The binder covers a surface on the C-terminal domain of a CdiA tRNA nuclease from a Candidatus Saccharibacteria bacterium. This surface comprises a strand near the domain's N terminus, one face of a helix, and loops rich in arginine and lysine. All structures and binding effects described here are computed, not observed.

Target sequence: MTKRNLTLQTKQRKGETRIPAGLSVWQHELETANALATAGFIVEFLKTKTVKNTKSPDIAMAGFKWEIKSLIAYKLSEVERNLKRAYHQSESIIFDSRRMGKLPDKSIQKELEKQFKLTKKVKRLLFINRKREVIDISKLA

Starting binder, a 94-residue minibinder: MAFIEVDLDFDENGNLVFASATVFLEDSDDVYYVEMSPGKVKSIGSEKAKKIFLEELRKIAEKIKDYDVLLEVTPNKDSEKTREFIKEIAEVFQ

Predicted structure:
Amino acid sequence: MTKRNLTLQTKQRKGETRIPAGLSVWQHELETANALATAGFIVEFLKTKTVKNTKSPDIAMAGFKWEIKSLIAYKLSEVERNLKRAYHQSESIIFDSRRMGKLPDKSIQKELEKQFKLTKKVKRLLFINRKREVIDISKLA
Amino acid sequence: MAFIEVDLDFDENGNLVFASATVFLEDSDDVYYVEMSPGKVKSIGSEKAKKIFLEELRKIAEKIKDYDVLLEVTPNKDSEKTREFIKEIAEVFQ
């Protein structure tokens, strides 16, 4: 039997994910929130408003309300499109690449930096790459 | 090398609520992942969800049998049940 080396690390979440009682969240949103919690953030999911024609941001974190974008995408053009859609819900956006399969994280990050500068309507942009690192695009741009 | 990140959420009674695993390969852009969503776990129960999660991980372990593994597990709680399940997960990749 071919032996492999296994390195096991158990980490503690430095932050927290909070879900209001009775609120259902999408699995991919929970995964994004838990990555943020691991990085030290306190993430609170916001209840979906029932008020017509109003979209609410997904979470409260670090004094802001954020829209989470975790796309299934195969093209860099989807980065621009989804940032523009996200801006209508919040000027603070979290972009998670774990479901963008074939696109390298460095390519996605470069496109996010480009689009952040071009759109000017996004005030805060966090990128969560496949290694679950939280990168503040607004500070790089 | 294969990098495997596992997130585990347990309730106050030590029952699994959510599990996910994301697998990155050093020499590939492909990502594998396994998920036991909160809705799924609620529907089938914690013990069956753990069993299915481990079964899916075993399929991944076979696909990556030639890779050394860095396995990082991040539970929301530190308990005997949590440590026990982490041990079961680690055994899949040994």
């Amino acid at each position: 039997m071919t032996k492999r080396n296994l390195t096991l690390q158990t980490k503690q979440r430095k932050g927290e994910t909070r879900i209001p009682a009775g609120l259902s969240v999408w699995q991919h949103e929970l995964e994004t929130a838990n990555a943020l919690a691991t990085a030290g953030f306190i993430v609170e999911f916001l209840k979906t408003k029932t008020v017509k024609n109003t979209k609410s941001p997904d979470i409260a974190m670090a004094g802001f309300k954020w829209e989470i974008k975790s796309l299934i995408a195969y093209k860099l053009s989807e980065v621009e499109r989804n940032l523009k859609r996200a801006y209508h819900q919040s000027e603070s956006i979290i972009f998670d690449s774990r479901r963008m399969g074939k696109l390298p994280d460095k390519s996605i990050q470069k496109e996010l930096e480009k689009q952040f500068k071009l759109t000017k309507k996004v005030k805060r942009l966090l990128f969560i790459n496949r290694k679950r690192e939280v990168i503040d695009i607004s500070k790089l741009a | 090398m294969a990098f495997i990140e596992v997130d585990l959420d347990f309730d106050e009674n030590g029952n699994l609520v959510f599990a996910s695993a994301t697998v990155f390969l050093e020499d590939s852009d492909d990502v594998y992942y396994v998920e036991m969503s909160p809705g799924k776990v609620k529907s089938i129960g914690s013990e069956k969800a753990k069993k299915i999660f481990l079964e899916e991980l075993r399929k991944i372990a076979e696909k990556i049998k030639d890779y050394d593994v860095l396995l990082e597990v991040t539970p929301n709680k530190d308990s005997e049940k949590t440590r026990e399940f982490i041990k079961e997960i680690a055994e899949v990749f040994q």

Each design mutates the template, meaning the best binder so far, and is compared with it. The first template is the starting binder, which has no reliably modelled position on the target, so its contacts cannot be assigned.

## Design 1: D29T

D29T replaces an acidic loop residue of the binder with neutral threonine. Predicted binding strength seems roughly level with the template's. Docking remains uncertain, and the mutation is not kept.

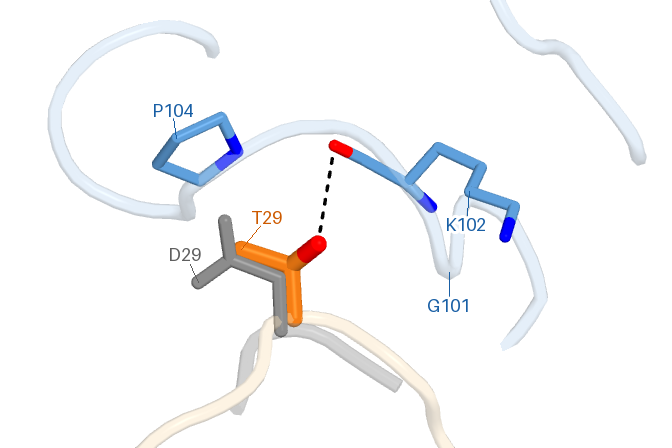
D29T near target Gly101, Lys102 and Pro104, with the old side chain gray, the new one orange and target residues blue, as in all close-ups. Here and below, any dashes link polar atoms that lie close in one sampled model; some don't hold up in repeat predictions, and the text doesn't count them.

## Design 2: V69F

V69F puts an aromatic ring in the binder's fourth strand. Binding-wise, the variant is predicted to be impaired. It is not reliably placed, so contacts cannot explain the loss.

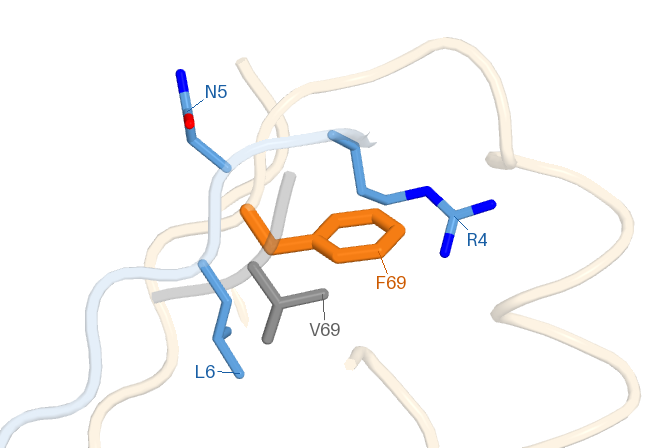
V69F with target Arg4, Asn5 and Leu6.

## Design 3: L70E

L70E makes the next strand position acidic. Under this variant, interaction with the target is expected to be disfavoured. No dependable interface emerges to show why.

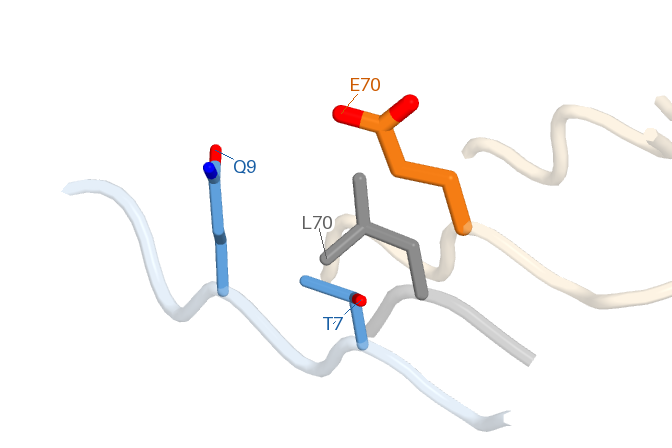
L70E with target Thr7 and Gln9.

## Design 4: P75D

P75D exchanges the proline at the end of the fourth strand for aspartate. Computed binding strength seems about the same as the template's, which stays in place. Asp75 nevertheless forms backbone hydrogen bonds with the backbone of target Lys11 and Arg13, plausibly because it has the amide hydrogen that proline lacks.

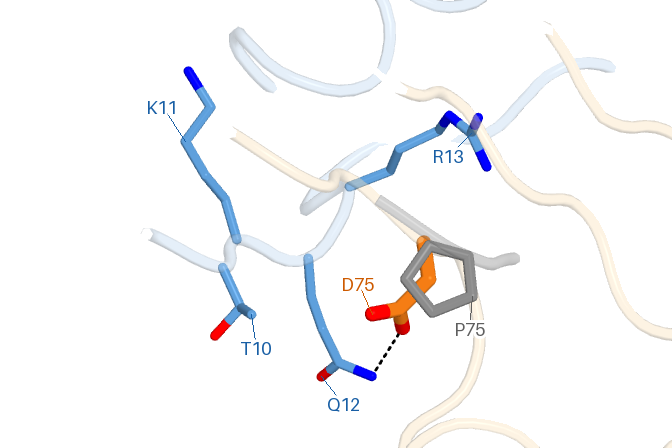
P75D with target Thr10, Lys11, Gln12 and Arg13.

## Design 5: V69Y

V69Y substitutes tyrosine for the fourth-strand valine. Predicted binding is impaired. Placement is still unresolved, but the setbacks with both aromatic residues suggest that a large ring suits this position poorly.

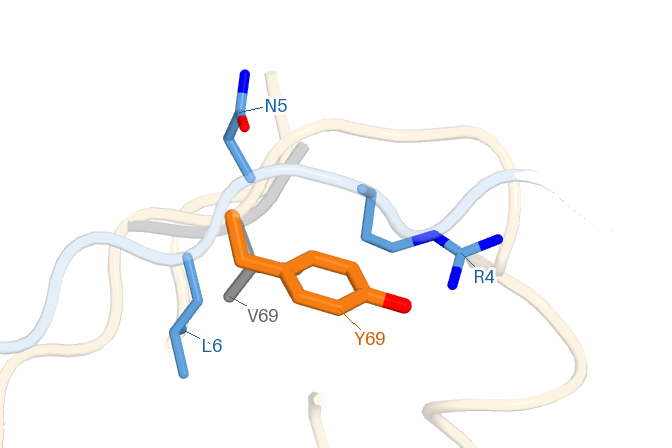
V69Y, with old and new binders superimposed, beside target Arg4, Asn5 and Leu6.

## Design 6: D68E

D68E lengthens an acidic side chain in the loop before the fourth strand. Interaction with the target is expected to be disfavoured. The charge is conserved, so length may matter, although no trustworthy contacts support this.

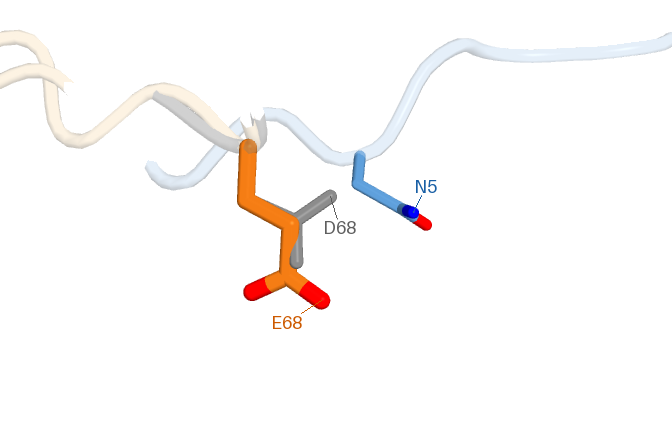
D68E, with old and new binders superimposed, beside target Asn5.

## Design 7: A90L

A90L enlarges a small residue in the binder's third helix. Modelled binding strength seems lower than the template's. With no settled complex, the cause is unknown.

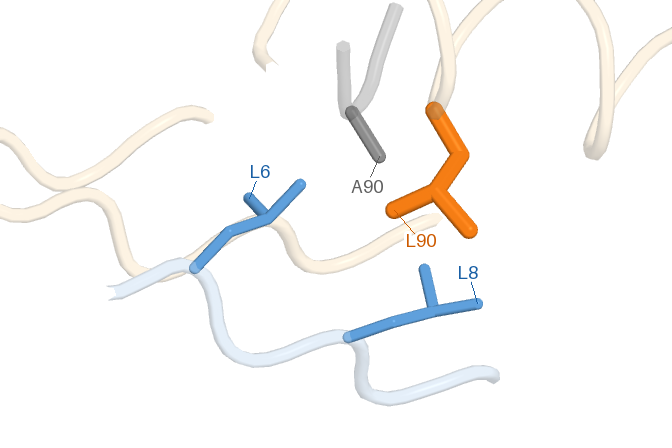
A90L with target Leu6 and Leu8.

## Design 8: I64V

I64V trims one carbon from a side chain in the second helix. The variant is computed to be impaired in binding. Its position on the target is too uncertain to supply a reason.

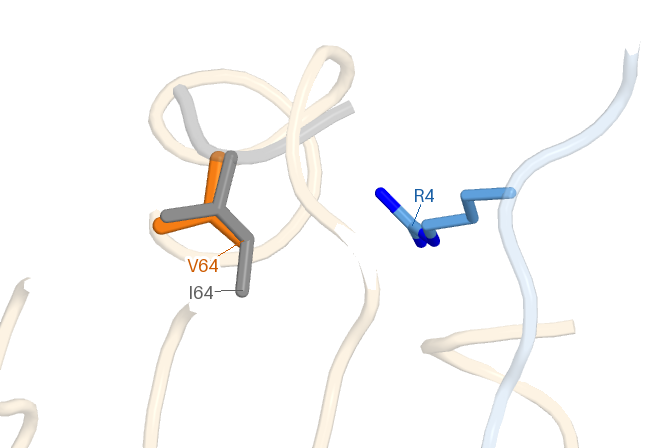
I64V with target Arg4.

## Design 9: L71F

L71F swaps a fourth-strand leucine for the larger, more rigid phenylalanine. Association is predicted to be disfavoured, and the binder still finds no definite placement.

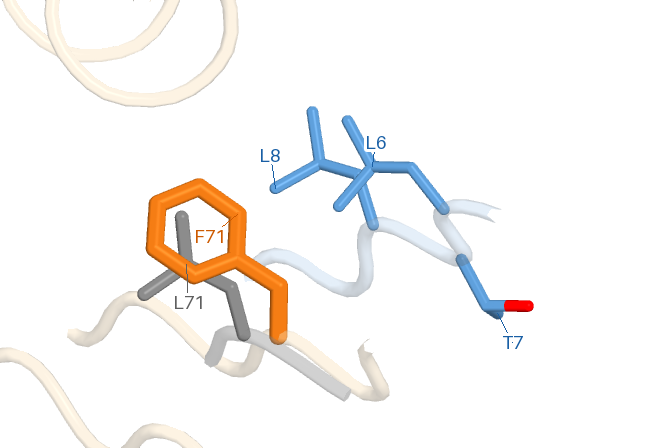
L71F with target Leu6, Thr7 and Leu8.

## Design 10: L71H

L71H offers a polar ring in place of the same leucine. Binding strength seems lower in the prediction. No contacts can be trusted, but two different rings now fare worse, hinting at a preference for an aliphatic chain.

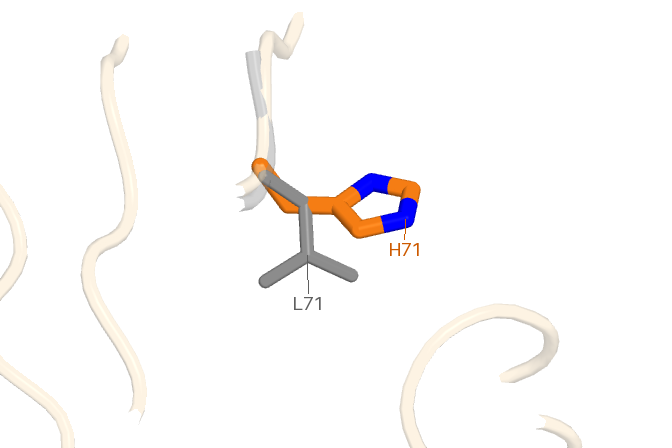
L71H, with old and new binders superimposed and no target residue near enough to draw.

## Design 11: L8R

L8R introduces a positive charge in the binder's first strand. Binding-wise, the variant is modelled as impaired. Docking stays ambiguous and leaves the result unexplained.

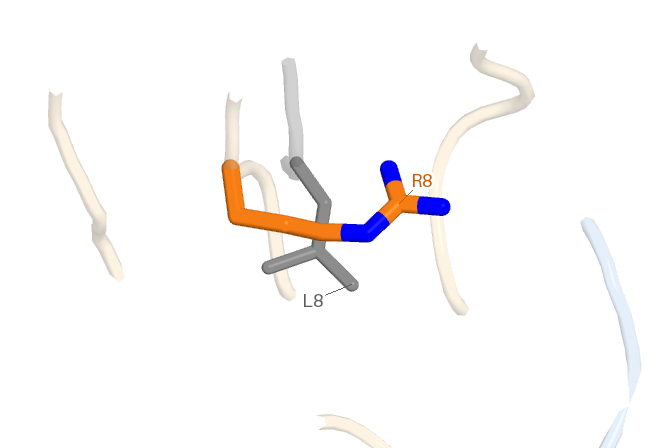
L8R, with no target residue near enough to draw.

## Design 12: P75M

P75M replaces the fourth-strand proline with a long, nonpolar side chain. Under this variant, interaction is predicted to be favoured, and it becomes the template.

Met75 makes the same backbone hydrogen bonds to target Lys11 and Arg13 as Asp75, and also rests against Lys11 and Gln12. Since aspartate brings no clear gain, the backbone bonds alone seem insufficient. The added contact, probably with the hydrocarbon portions of these polar residues, may make the difference.

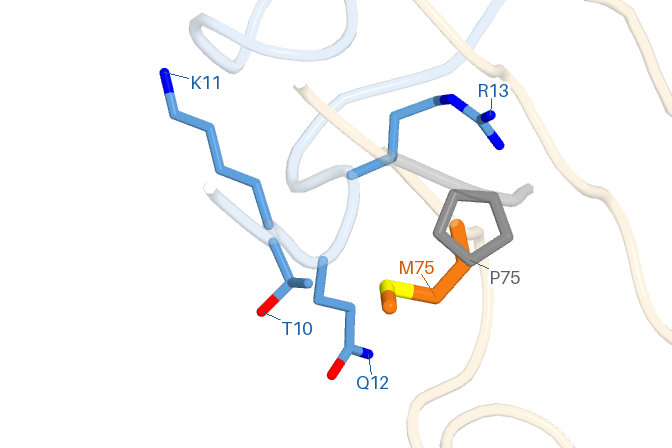
P75M with target Thr10, Lys11, Gln12 and Arg13.

## Design 13: L8D

L8D makes binder Leu8, which only grazes target Arg13 in the new template, acidic. Predicted binding strength seems far lower. The complex loses its defined arrangement despite the prospect of a charge pair. As arginine also does poorly here, the leucine may be needed to support the binder's own fold.

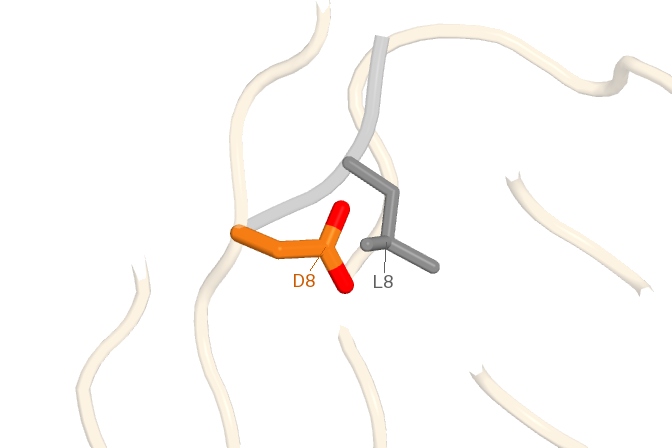
L8D, with no target residue near enough to draw.

## Design 14: Y33E

Y33E replaces a third-strand tyrosine that lies against target Gln27. Computed binding is impaired, and the binder can no longer be placed reliably. Losing the ring's broad surface may be responsible, as may bringing a negative charge near target Glu31.

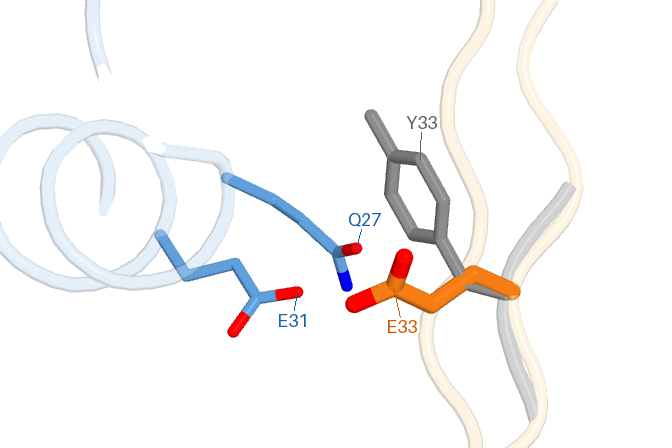
Y33E, with old and new binders superimposed, beside target Gln27 and Glu31.

## Design 15: L70T

L70T alters a fourth-strand leucine that brushes target Thr7 and Gln9. Interaction is expected to be favoured, and the mutation joins P75M in the template.

Thr70 retains only a faint contact with Thr7, but the binder shifts. Its Asp9 now meets target Leu30 and hydrogen-bonds to Asn34, and its Asp11 touches target Ile19. Binder Phe3 leaves target Arg130, and binder Glu5 loses its contact and salt bridge with Arg98. Threonine's branched side chain favours strand geometry, which may explain why it helps where glutamate, in the starting binder, does not.

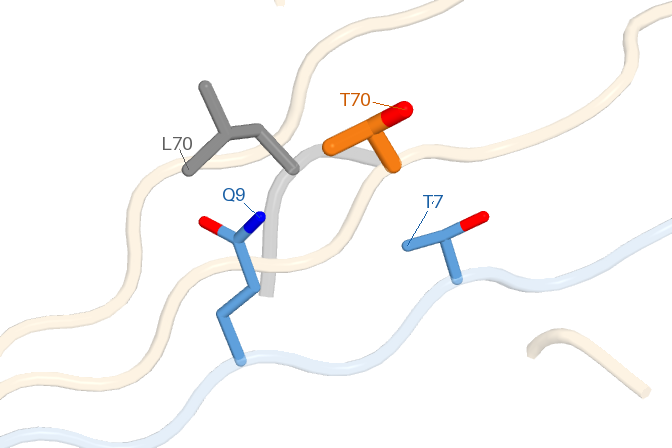
L70T with target Thr7 and Gln9.

## Design 16: L71F

L71F returns in the current template, where binder Leu71 nestles against target Leu6 and Leu8 and pairs its backbone with Thr7 and Gln9. Modelled binding strength seems far lower. The well-defined complex disappears. A ring probably fits badly against the two leucines and disturbs strand pairing, consistent with the earlier phenylalanine and histidine results.

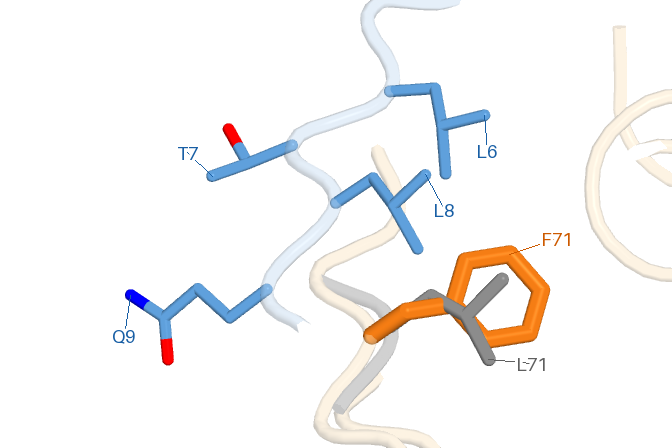
L71F, with old and new binders superimposed, beside target Leu6, Thr7, Leu8 and Gln9.

## Design 17: E5I

E5I places isoleucine in the first strand, where binder Glu5 now has no persistent target partner. Binding-wise, the variant is predicted to be greatly improved, and it becomes the template.

Ile5 lies against target Arg132. Binder Asp7 gains contact and a hydrogen bond with target Asn34, and the backbone of binder Leu8 bonds to Arg13. Meanwhile binder Asp9 releases target Leu30, and Asp11 releases Ile19 and Ala21. Isoleucine likely helps by covering the arginine's hydrocarbon stem and steadying the strand.

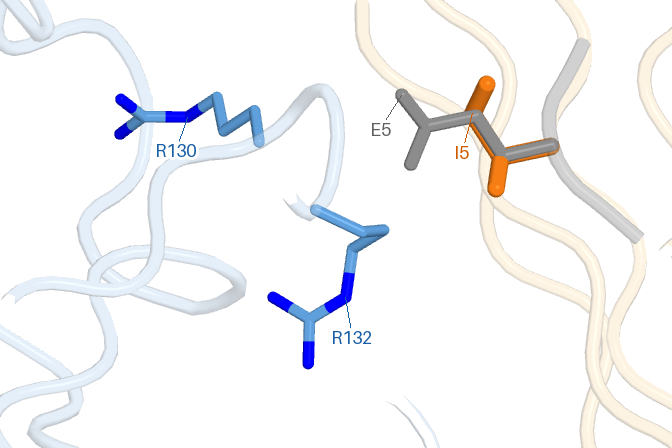
E5I, with old and new binders superimposed, beside target Arg130 and Arg132.

## Design 18: F3R

F3R puts arginine in place of a first-strand phenylalanine that has no lasting target contact. Interaction is expected to be strongly disfavoured, and the mutation is discarded.

Arg3 touches target Lys131 and hydrogen-bonds to its backbone, while binder Glu72 gains contact with Gln9 and the backbone of binder Asn76 bonds to Gln12. However, binder Asp7 loses its salt bridge to Arg13 and its interactions with Asn34. These losses appear to outweigh the gains, and extra positive charge beside a basic loop may add to the cost.

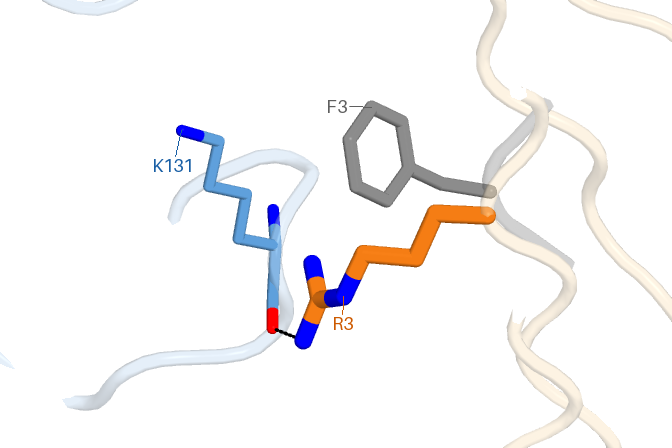
F3R with target Lys131.

## What the target asks of a binder

The best design overall is design 17, carrying E5I, L70T and P75M. Its predicted binding is far better than the starting binder's, and its interface is modelled with confidence.

Final sequence: MAFIIVDLDFDENGNLVFASATVFLEDSDDVYYVEMSPGKVKSIGSEKAKKIFLEELRKIAEKIKDYDVTLEVTMNKDSEKTREFIKEIAEVFQ

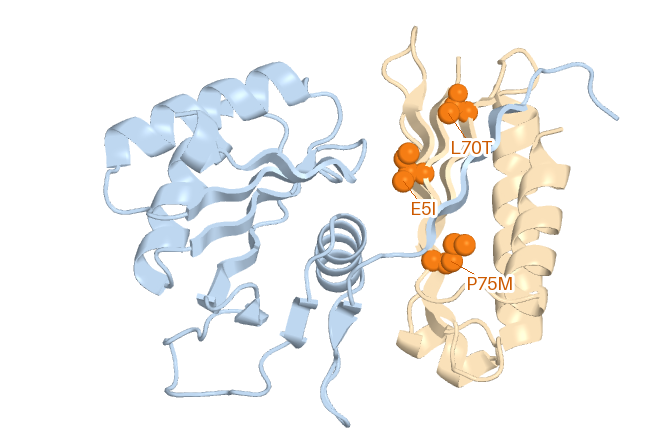
The final complex, with the target pale blue, the binder pale orange and side chains that differ from the start as orange spheres.

The predictions favour a binder that pairs edge to edge with the target's N-terminal strand. Binder Val69, Leu71, Val73 and Met75 form a ladder of backbone hydrogen bonds spanning target Asn5 to Arg13. Aliphatic side chains suit this edge: valine at 69 against target Arg4 and Leu6, leucine at 71 against Leu6 and Leu8, and methionine at 75 against Lys11 and Gln12. Threonine is preferred at 70 despite little direct contact, and isoleucine at 5, against target Arg132.

The surrounding contacts pair acidic and polar groups with the target's charged and polar residues. Binder Asp7 and Asp9 each engage target Arg13 and Asn34. Binder Ser20, Thr22, Tyr33 and Glu35 converge on target Arg98, and binder Asp30 forms a salt bridge with Lys102. Binder Phe18 covers target Gln27 and Leu30, while Phe24 covers Arg130 and Lys131. Of these binder residues only Tyr33 is mutated, so the others' roles are inferred from the model alone.

The predictions argue against rings at binder positions 69 and 71, proline at 75, and charged replacements for Phe3, Leu8 or Tyr33. Even on this basic surface, they favour nonpolar residues over acidic ones at positions 5 and 75.